Q: A binder for this site has to cover exposed hydrophobic side chains while satisfying the polar groups of the strand beside them. How does a 69-residue minibinder manage that on a phage tail protein from Desulfobulbales?

The target sequence is: MNPRFVLGANSLQFTRGIRYPVSRPVEKIQVIDRTGGGSLQVEDLGTTIKTFPIVFRGLPLADYQALKTWHNTICNGAANPFTYYDEEGNAHTVRLLTTKIDFPETSYHRFAGELLLEVVG

The starting binder is: SPDENSPEVKKANFMLRLNNLQVKYDGPDSPEAKKLLAEAEKALEEGASEKEYDELLSRLEAFFEANAQ

The predicted pose of the binder on its target:
Amino acid sequence: MNPRFVLGANSLQFTRGIRYPVSRPVEKIQVIDRTGGGSLQVEDLGTTIKTFPIVFRGLPLADYQALKTWHNTICNGAANPFTYYDEEGNAHTVRLLTTKIDFPETSYHRFAGELLLEVVG
Amino acid sequence: SPDENSPEVKKANFMLRLNNLQVKYDGPDSPEAKKLLAEAEKALEEGASEKEYDELLSRLEAFFEANAQ
Repeated sequence: MNPRFVLGANSLQFTRGIRYPVSRPVEKIQVIDRTGGGSLQVEDLGTTIKTFPIVFRGLPLADYQALKTWHNTICNGAANPFTYYDEEGNAHTVRLLTTKIDFPETSYHRFAGELLLEVVG
Repeated sequence: SPDENSPEVKKANFMLRLNNLQVKYDGPDSPEAKKLLAEAEKALEEGASEKEYDELLSRLEAFFEANAQ
């Protein structure tokens, strides 16, 4: 399925899908230290960070304009969380961490770039 | 969350709904389709009331449903 963003009455449906390879990084925030005896000490801060990097290689002009409108007016950069529907149709509450939408036009009316979404909570 | 009553959010909502309709349309490229899309583009450039945006979207939806393959 192509990506979809939803916030209240607003939705954006992309006409292009995520390009392979696809990744779903998960990170634990931990402090890892080595004692004077050489053993590891791990302080687990209890936070798991899940992100969705979205890569576009040929985003159509209409999708790119809609994405800029989403960023500037709907989610206001990272300020307003929204629902992201992934390629499997699963819903995630996310923030858009990509604060500048400036994708190069790699061919006539086709744009390449990346978004980074972080799962909220 | 965005202020749904602001003119900027209403315009953005119209643009997003227009884009979503165009994504789903798989019928022929016709003079009438071009005319309706030009009216929508003009409304985006000049600004319009929410009622005007809704009327344009309704006309586009009806046209696309009637002309879908």

A: Every structure and outcome here comes from computation, with nothing measured at the bench. The binder mainly uses its first helix. Ala12, Met15 and Leu16 lie against a helical stretch of the target, while Asn13 and Asn20 form hydrogen bonds along target residues Ala9 to Gln13. This design begins as the current lead.

Q: What does Glu8→Lys do in that first helix?

A: Glu8 rests against target Thr73. Computed binding stays about level, so the change is not kept. No reliable pose shows where the lysine goes.

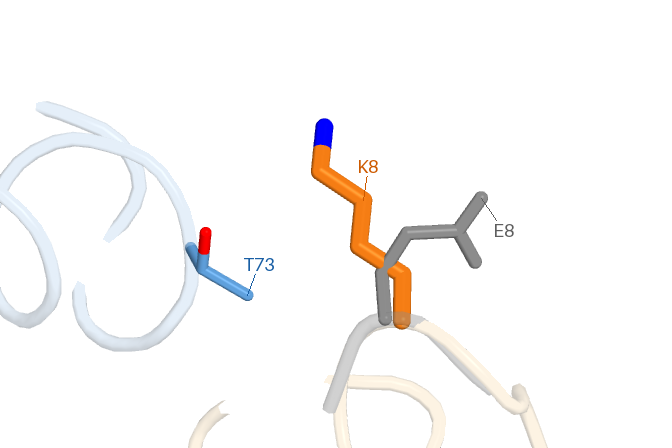
Glu8→Lys beside target Thr73, with the old side chain gray, the new one orange and target residues blue. Dashes in these pictures mark polar contacts in a single prediction; a bond that most other predictions lack is treated as absent in the text.

Q: And Glu4→Gln with Val9→Ile?

A: Glu4, in the binder's opening loop, has no steady partner, and Val9 grazes target Thr73. The pair is expected to hurt. Its placement is uncertain, and the contacts offer no explanation.

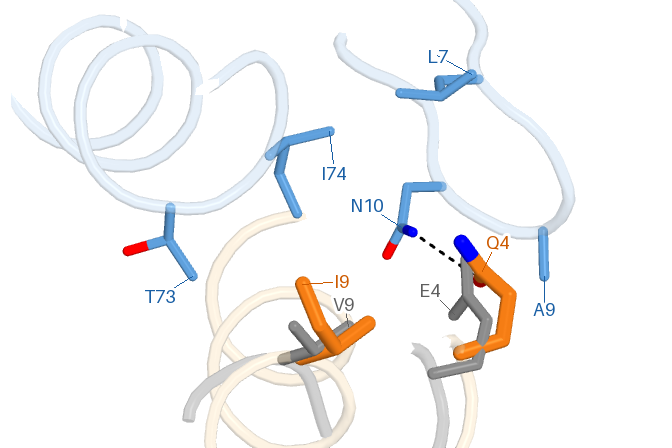
Val9→Ile and Glu4→Gln near target Leu7, Ala9, Asn10, Thr73 and Ile74.

Q: What about Glu8→Asp?

A: This shortens the side chain lying on target Thr73, and predicted binding is essentially unchanged. Aspartate only brushes the threonine, suggesting that this contact contributes little.

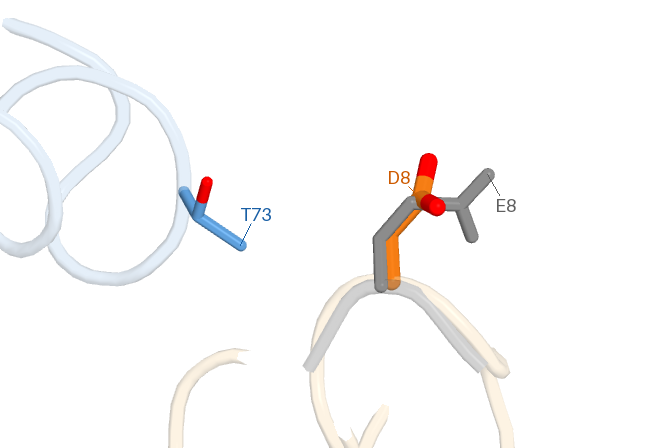
Glu8→Asp beside target Thr73.

Q: How do Ala12→Tyr, Asn20→Ala and Val23→Ile fare together?

A: Ala12 sits against target Thr73 and Ile74, Asn20 hydrogen-bonds to target Ser11 and Gln13, and Val23 meets target Thr15. The variant underperforms in silico, with no dependable pose. Tyrosine may crowd the interface, and alanine has no side-chain amide for hydrogen bonding, but the effects cannot be separated.

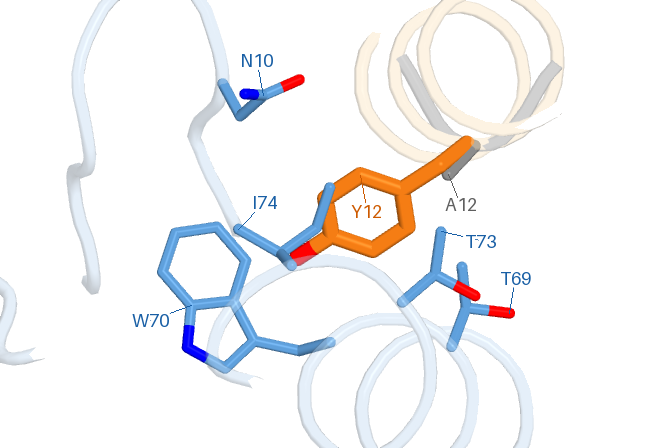
Ala12→Tyr overlaid on the lead's pose, near target Trp70, Thr73 and Ile74.

Q: Suppose the changes are Glu4→Lys, Glu8→Pro and Val23→Phe?

A: Glu4 lacks a stable contact, while Glu8 and Val23 touch target Thr73 and Thr15, respectively. Computed binding goes down, and the new contacts are unclear. Proline could disturb the helix, or phenylalanine could be too bulky.

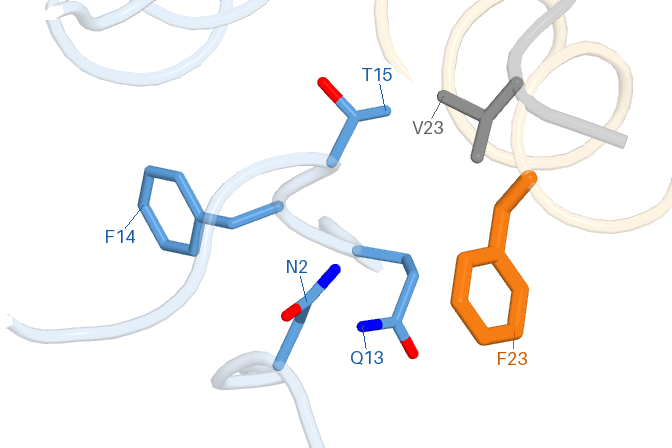
Val23→Phe near target Gln13, Phe14 and Thr15.

Q: What of Met15→Tyr, Leu16→Gln and Asn19→Ile?

A: Met15 lies on target Gln65 and Thr69. Leu16 nestles among target Leu12, Ala66, Trp70 and Ile74, and Asn19 skims target Gln13, Ala62, Asp63 and Ala66. This variant is predicted to bind worse and has no clear placement. A polar amide in leucine's hydrophobic niche is one plausible cause.

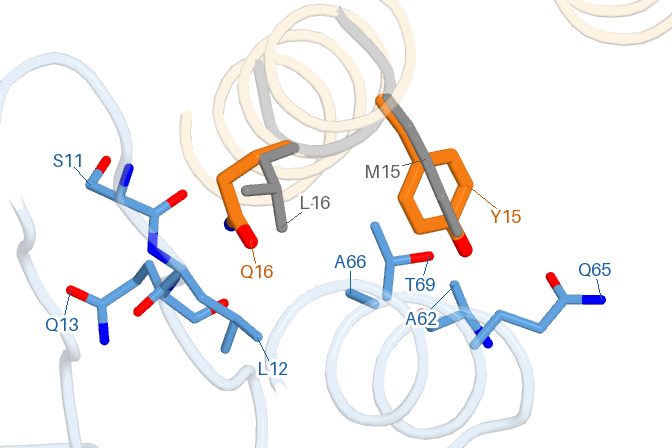
Leu16→Gln and Met15→Tyr overlaid on the lead's pose, near target Leu12, Gln65, Ala66 and Thr69.

Q: And Asn13→Gln, Met15→Val and Leu16→Ala?

A: Asn13 hydrogen-bonds to the target's Asn10 and Ala9 backbone, while Met15 and Leu16 cover the target helix. The combination is expected to hurt. The pose is unresolved, but two smaller side chains might leave gaps, and a longer amide might miss its partners.

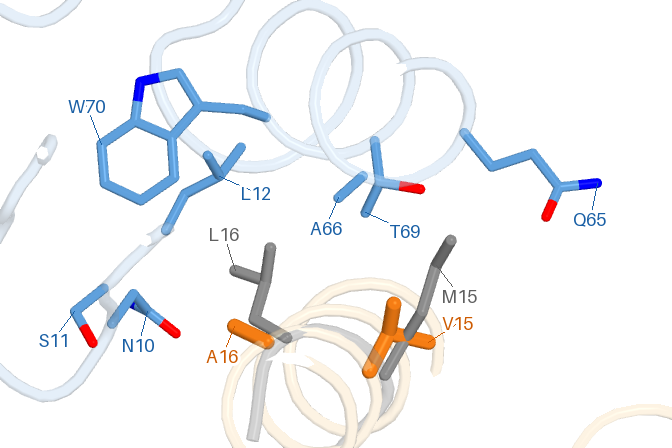
Leu16→Ala and Met15→Val overlaid on the lead's pose, near target Leu12, Ala66, Thr69 and Trp70.

Q: What happens with Leu16→Ile alone?

A: Leu16 occupies the niche by target Leu12 and Trp70. Computed binding drops, and no trustworthy pose emerges. Isoleucine is just as large and similarly hydrophobic, so its branching next to the backbone probably fits less well.

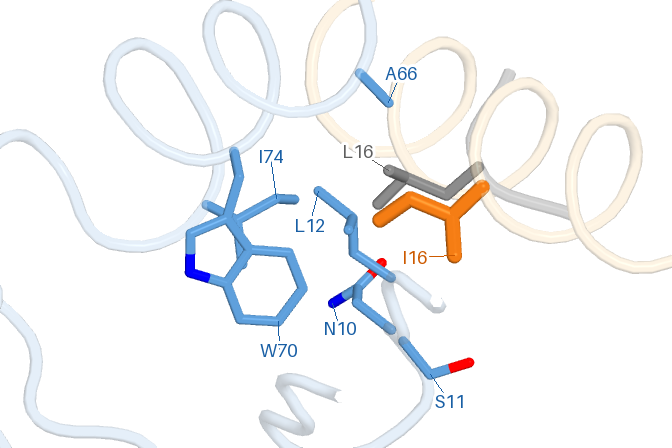
Leu16→Ile overlaid on the lead's pose, among target Leu12, Ala66, Trp70 and Ile74.

Q: How about Pro2→Leu, Glu8→Lys and Val23→Ala?

A: Pro2, in the opening loop, touches target Leu7; the other two meet target Thr73 and Thr15. The variant is predicted to bind better and becomes the current lead, carrying all three changes forward. Leu2 reaches target Ile74 as well as Leu7, while Lys8 and Ala23 keep the same partners. The added hydrophobic contact may explain the gain, though no variant isolates it.

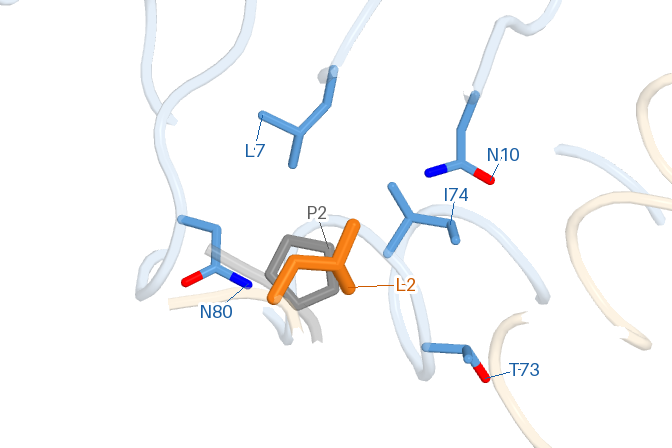
Pro2→Leu near target Leu7, Ile74 and Asn80.

Q: What does Leu2→Trp do to that lead?

A: Leu2 spans target Leu7 and Ile74. Computed binding falls sharply, leaving the pose uncertain. The rigid double ring is probably too large for this spot.

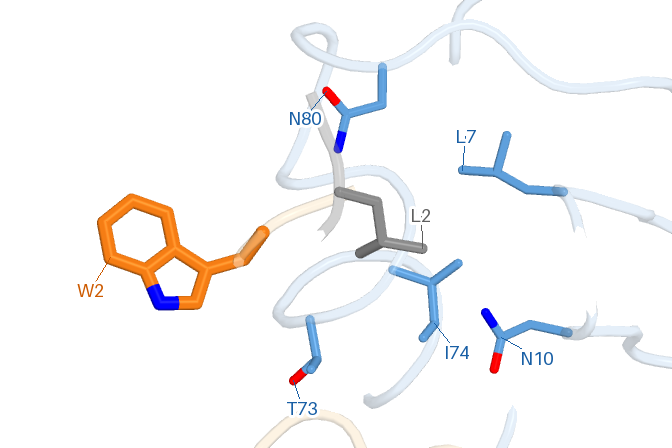
Leu2→Trp near target Leu7, Ile74 and Asn80.

Q: And Leu2→Phe, Val9→Ala and Met15→Ala?

A: Leu2 covers that same pair, Val9 lightly touches target Asn10, Thr73 and Ile74, and Met15 now lies on target Gln65, Ala66 and Thr69. The variant underperforms badly in silico, without a settled pose. An awkward ring or lost packing from the alanines could be responsible.

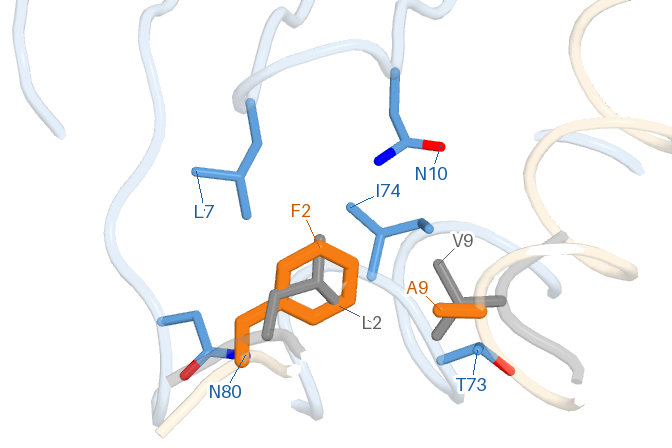
Leu2→Phe and Val9→Ala near target Leu7, Asn10, Thr73 and Ile74.

Q: How does Ala12→Val fare?

A: In this lead, Ala12 presses against target Thr73. The change is expected to hurt greatly. The new contacts are unknown, but the helices may approach too closely to admit two more methyl groups.

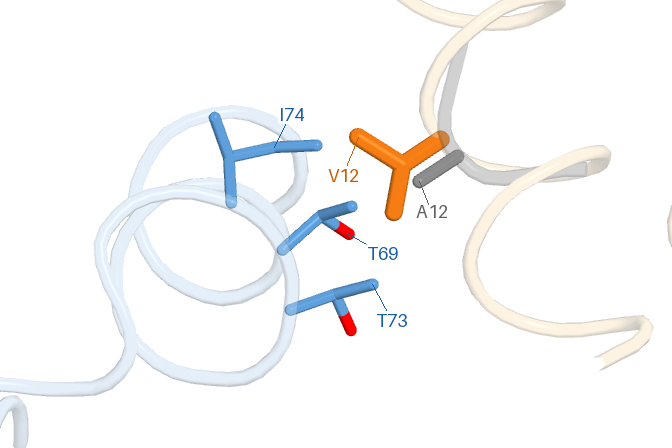
Ala12→Val overlaid on the lead's pose, near target Thr69, Thr73 and Ile74.

Q: What about Leu2→Gln, Leu16→Val and Asn19→His?

A: Both leucines cover hydrophobic target residues, sharing Ile74, while Asn19 makes only glancing contacts. This variant is predicted to bind far worse and cannot be placed reliably. Poorer packing at the leucine sites is a likely contributor.

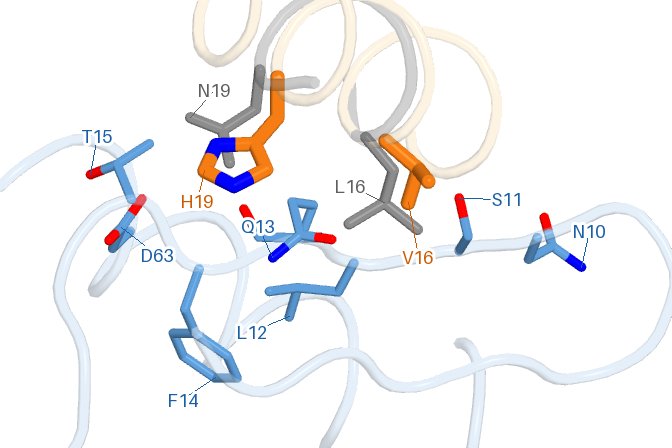
Leu16→Val and Asn19→His overlaid on the lead's pose, near target Leu12, Gln13 and Asp63.

Q: And Leu2→Tyr, Leu16→Gln and Asn19→Gln?

A: The same two hydrophobic contacts and the same light touch are involved. Computed binding goes down steeply, again without a clear pose. Bulk at binder position 2 and polarity at 16 are both suspects.

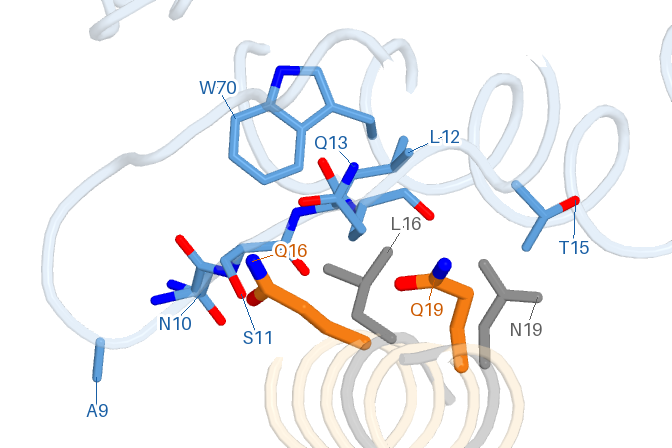
Leu16→Gln and Asn19→Gln overlaid on the lead's pose, near target Leu12, Gln13 and Trp70.

Q: What does Leu16→Val do by itself?

A: Leu16 reaches target Leu12, Ala66, Trp70 and Ile74. The variant underperforms by a wide margin in silico. Its contacts are undetermined, but valine is shorter and branches like isoleucine, so it probably fills the niche poorly.

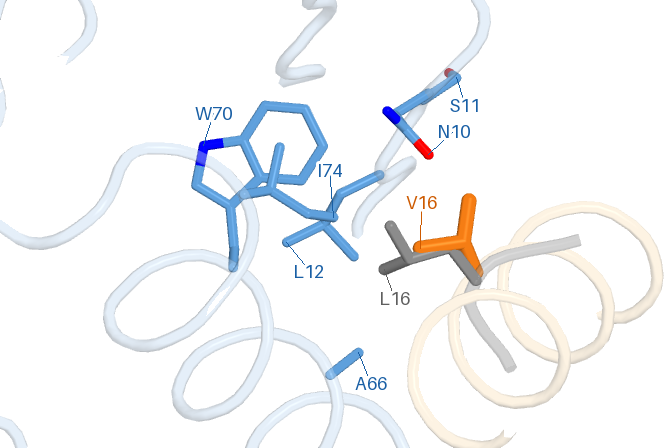
Leu16→Val among target Leu12, Ala66, Trp70 and Ile74.

Q: And Asn19→Tyr?

A: Asn19, one helical turn beyond Leu16, only skims target Gln13, Ala62, Asp63 and Ala66. Computed binding goes up markedly, making this the current lead. Tyr19 lies against target Ala62, Gln65 and Ala66. Nearby, binder Leu16 gains target Thr69, while binder Met15 gives up target Gln65 and Ala66. The target's two small alanines probably leave a shallow surface that a broad ring covers better than a short amide does.

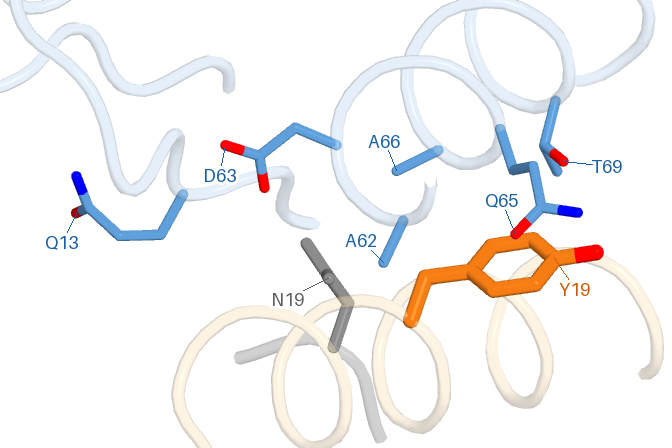
Asn19→Tyr near target Ala62, Gln65 and Ala66.

Q: What comes of Asp26→Glu with Pro28→Val?

A: Both sit in the loop after the first helix, with no steady target contact. The pair is expected to help, and both changes join the current lead. Glu26 forms a salt bridge with target Arg110, while Val28 has no consistent partner. Glutamate's extra methylene plausibly brings its charge within reach, although replacing proline may also reshape the loop.

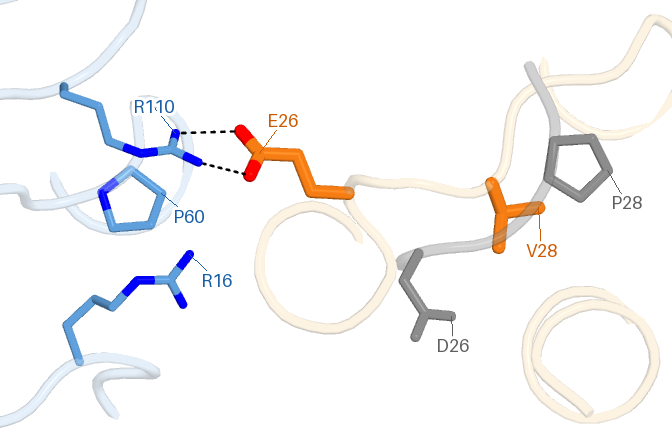
Asp26→Glu and Pro28→Val near target Arg16, Pro60 and Arg110, with the old binder overlaid on the new pose.

Q: How does Leu16→His fare?

A: Leu16 now contacts target Leu12, Ala66, Thr69, Trp70 and Ile74. The variant is predicted to bind much worse, with no firm placement. A flat, polar ring probably suits neither the shape nor the chemistry of this niche.

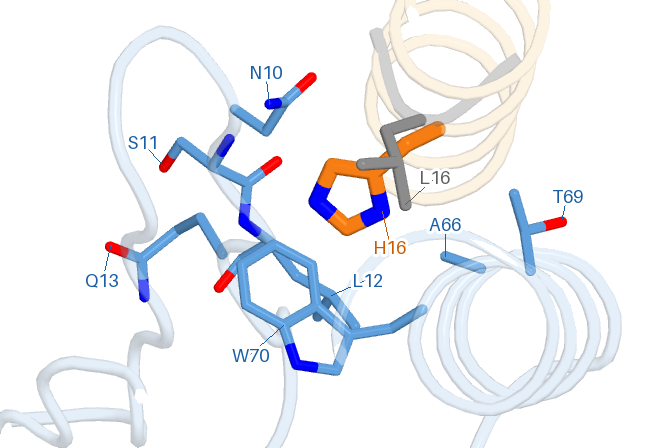
Leu16→His overlaid on the lead's pose, near target Leu12, Ala66, Thr69 and Trp70.

Q: Which design comes out best overall?

A: It carries Pro2→Leu, Glu8→Lys, Asn19→Tyr, Val23→Ala, Asp26→Glu and Pro28→Val. It is predicted to bind far better than the start, with a confidently modelled interface.

Its sequence is: SLDENSPKVKKANFMLRLYNLQAKYEGVDSPEAKKLLAEAEKALEEGASEKEYDELLSRLEAFFEANAQ

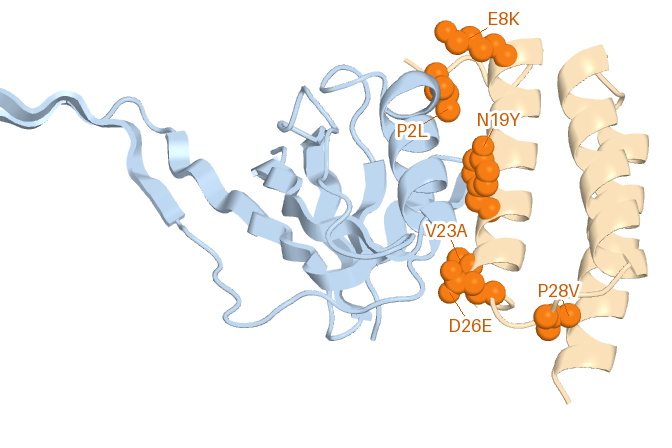
The final complex, with the target pale blue, the binder pale orange and side chains that differ from the start as orange spheres.

Q: So what does this target want from a binder?

A: The predictions favor a helix with leucine at position 16, seated among target Leu12, Ala66, Trp70 and Ile74. On either side they favor a small alanine at 12 and a tyrosine at 19, whose ring covers target Ala62, Gln65 and Ala66. The best design also keeps Asn13 and Asn20 hydrogen-bonded to the target strand, though neither is changed alone.

In the binder's loops, the predictions favor leucine at 2, against target Leu7 and Ile74, and glutamate at 26, facing target Arg110, with the caution that each arrives alongside other changes. Binder position 8 tolerates either charge. The clearest things to avoid for predicted binding are tryptophan at 2, added bulk at 12, and isoleucine, valine or a polar side chain at 16.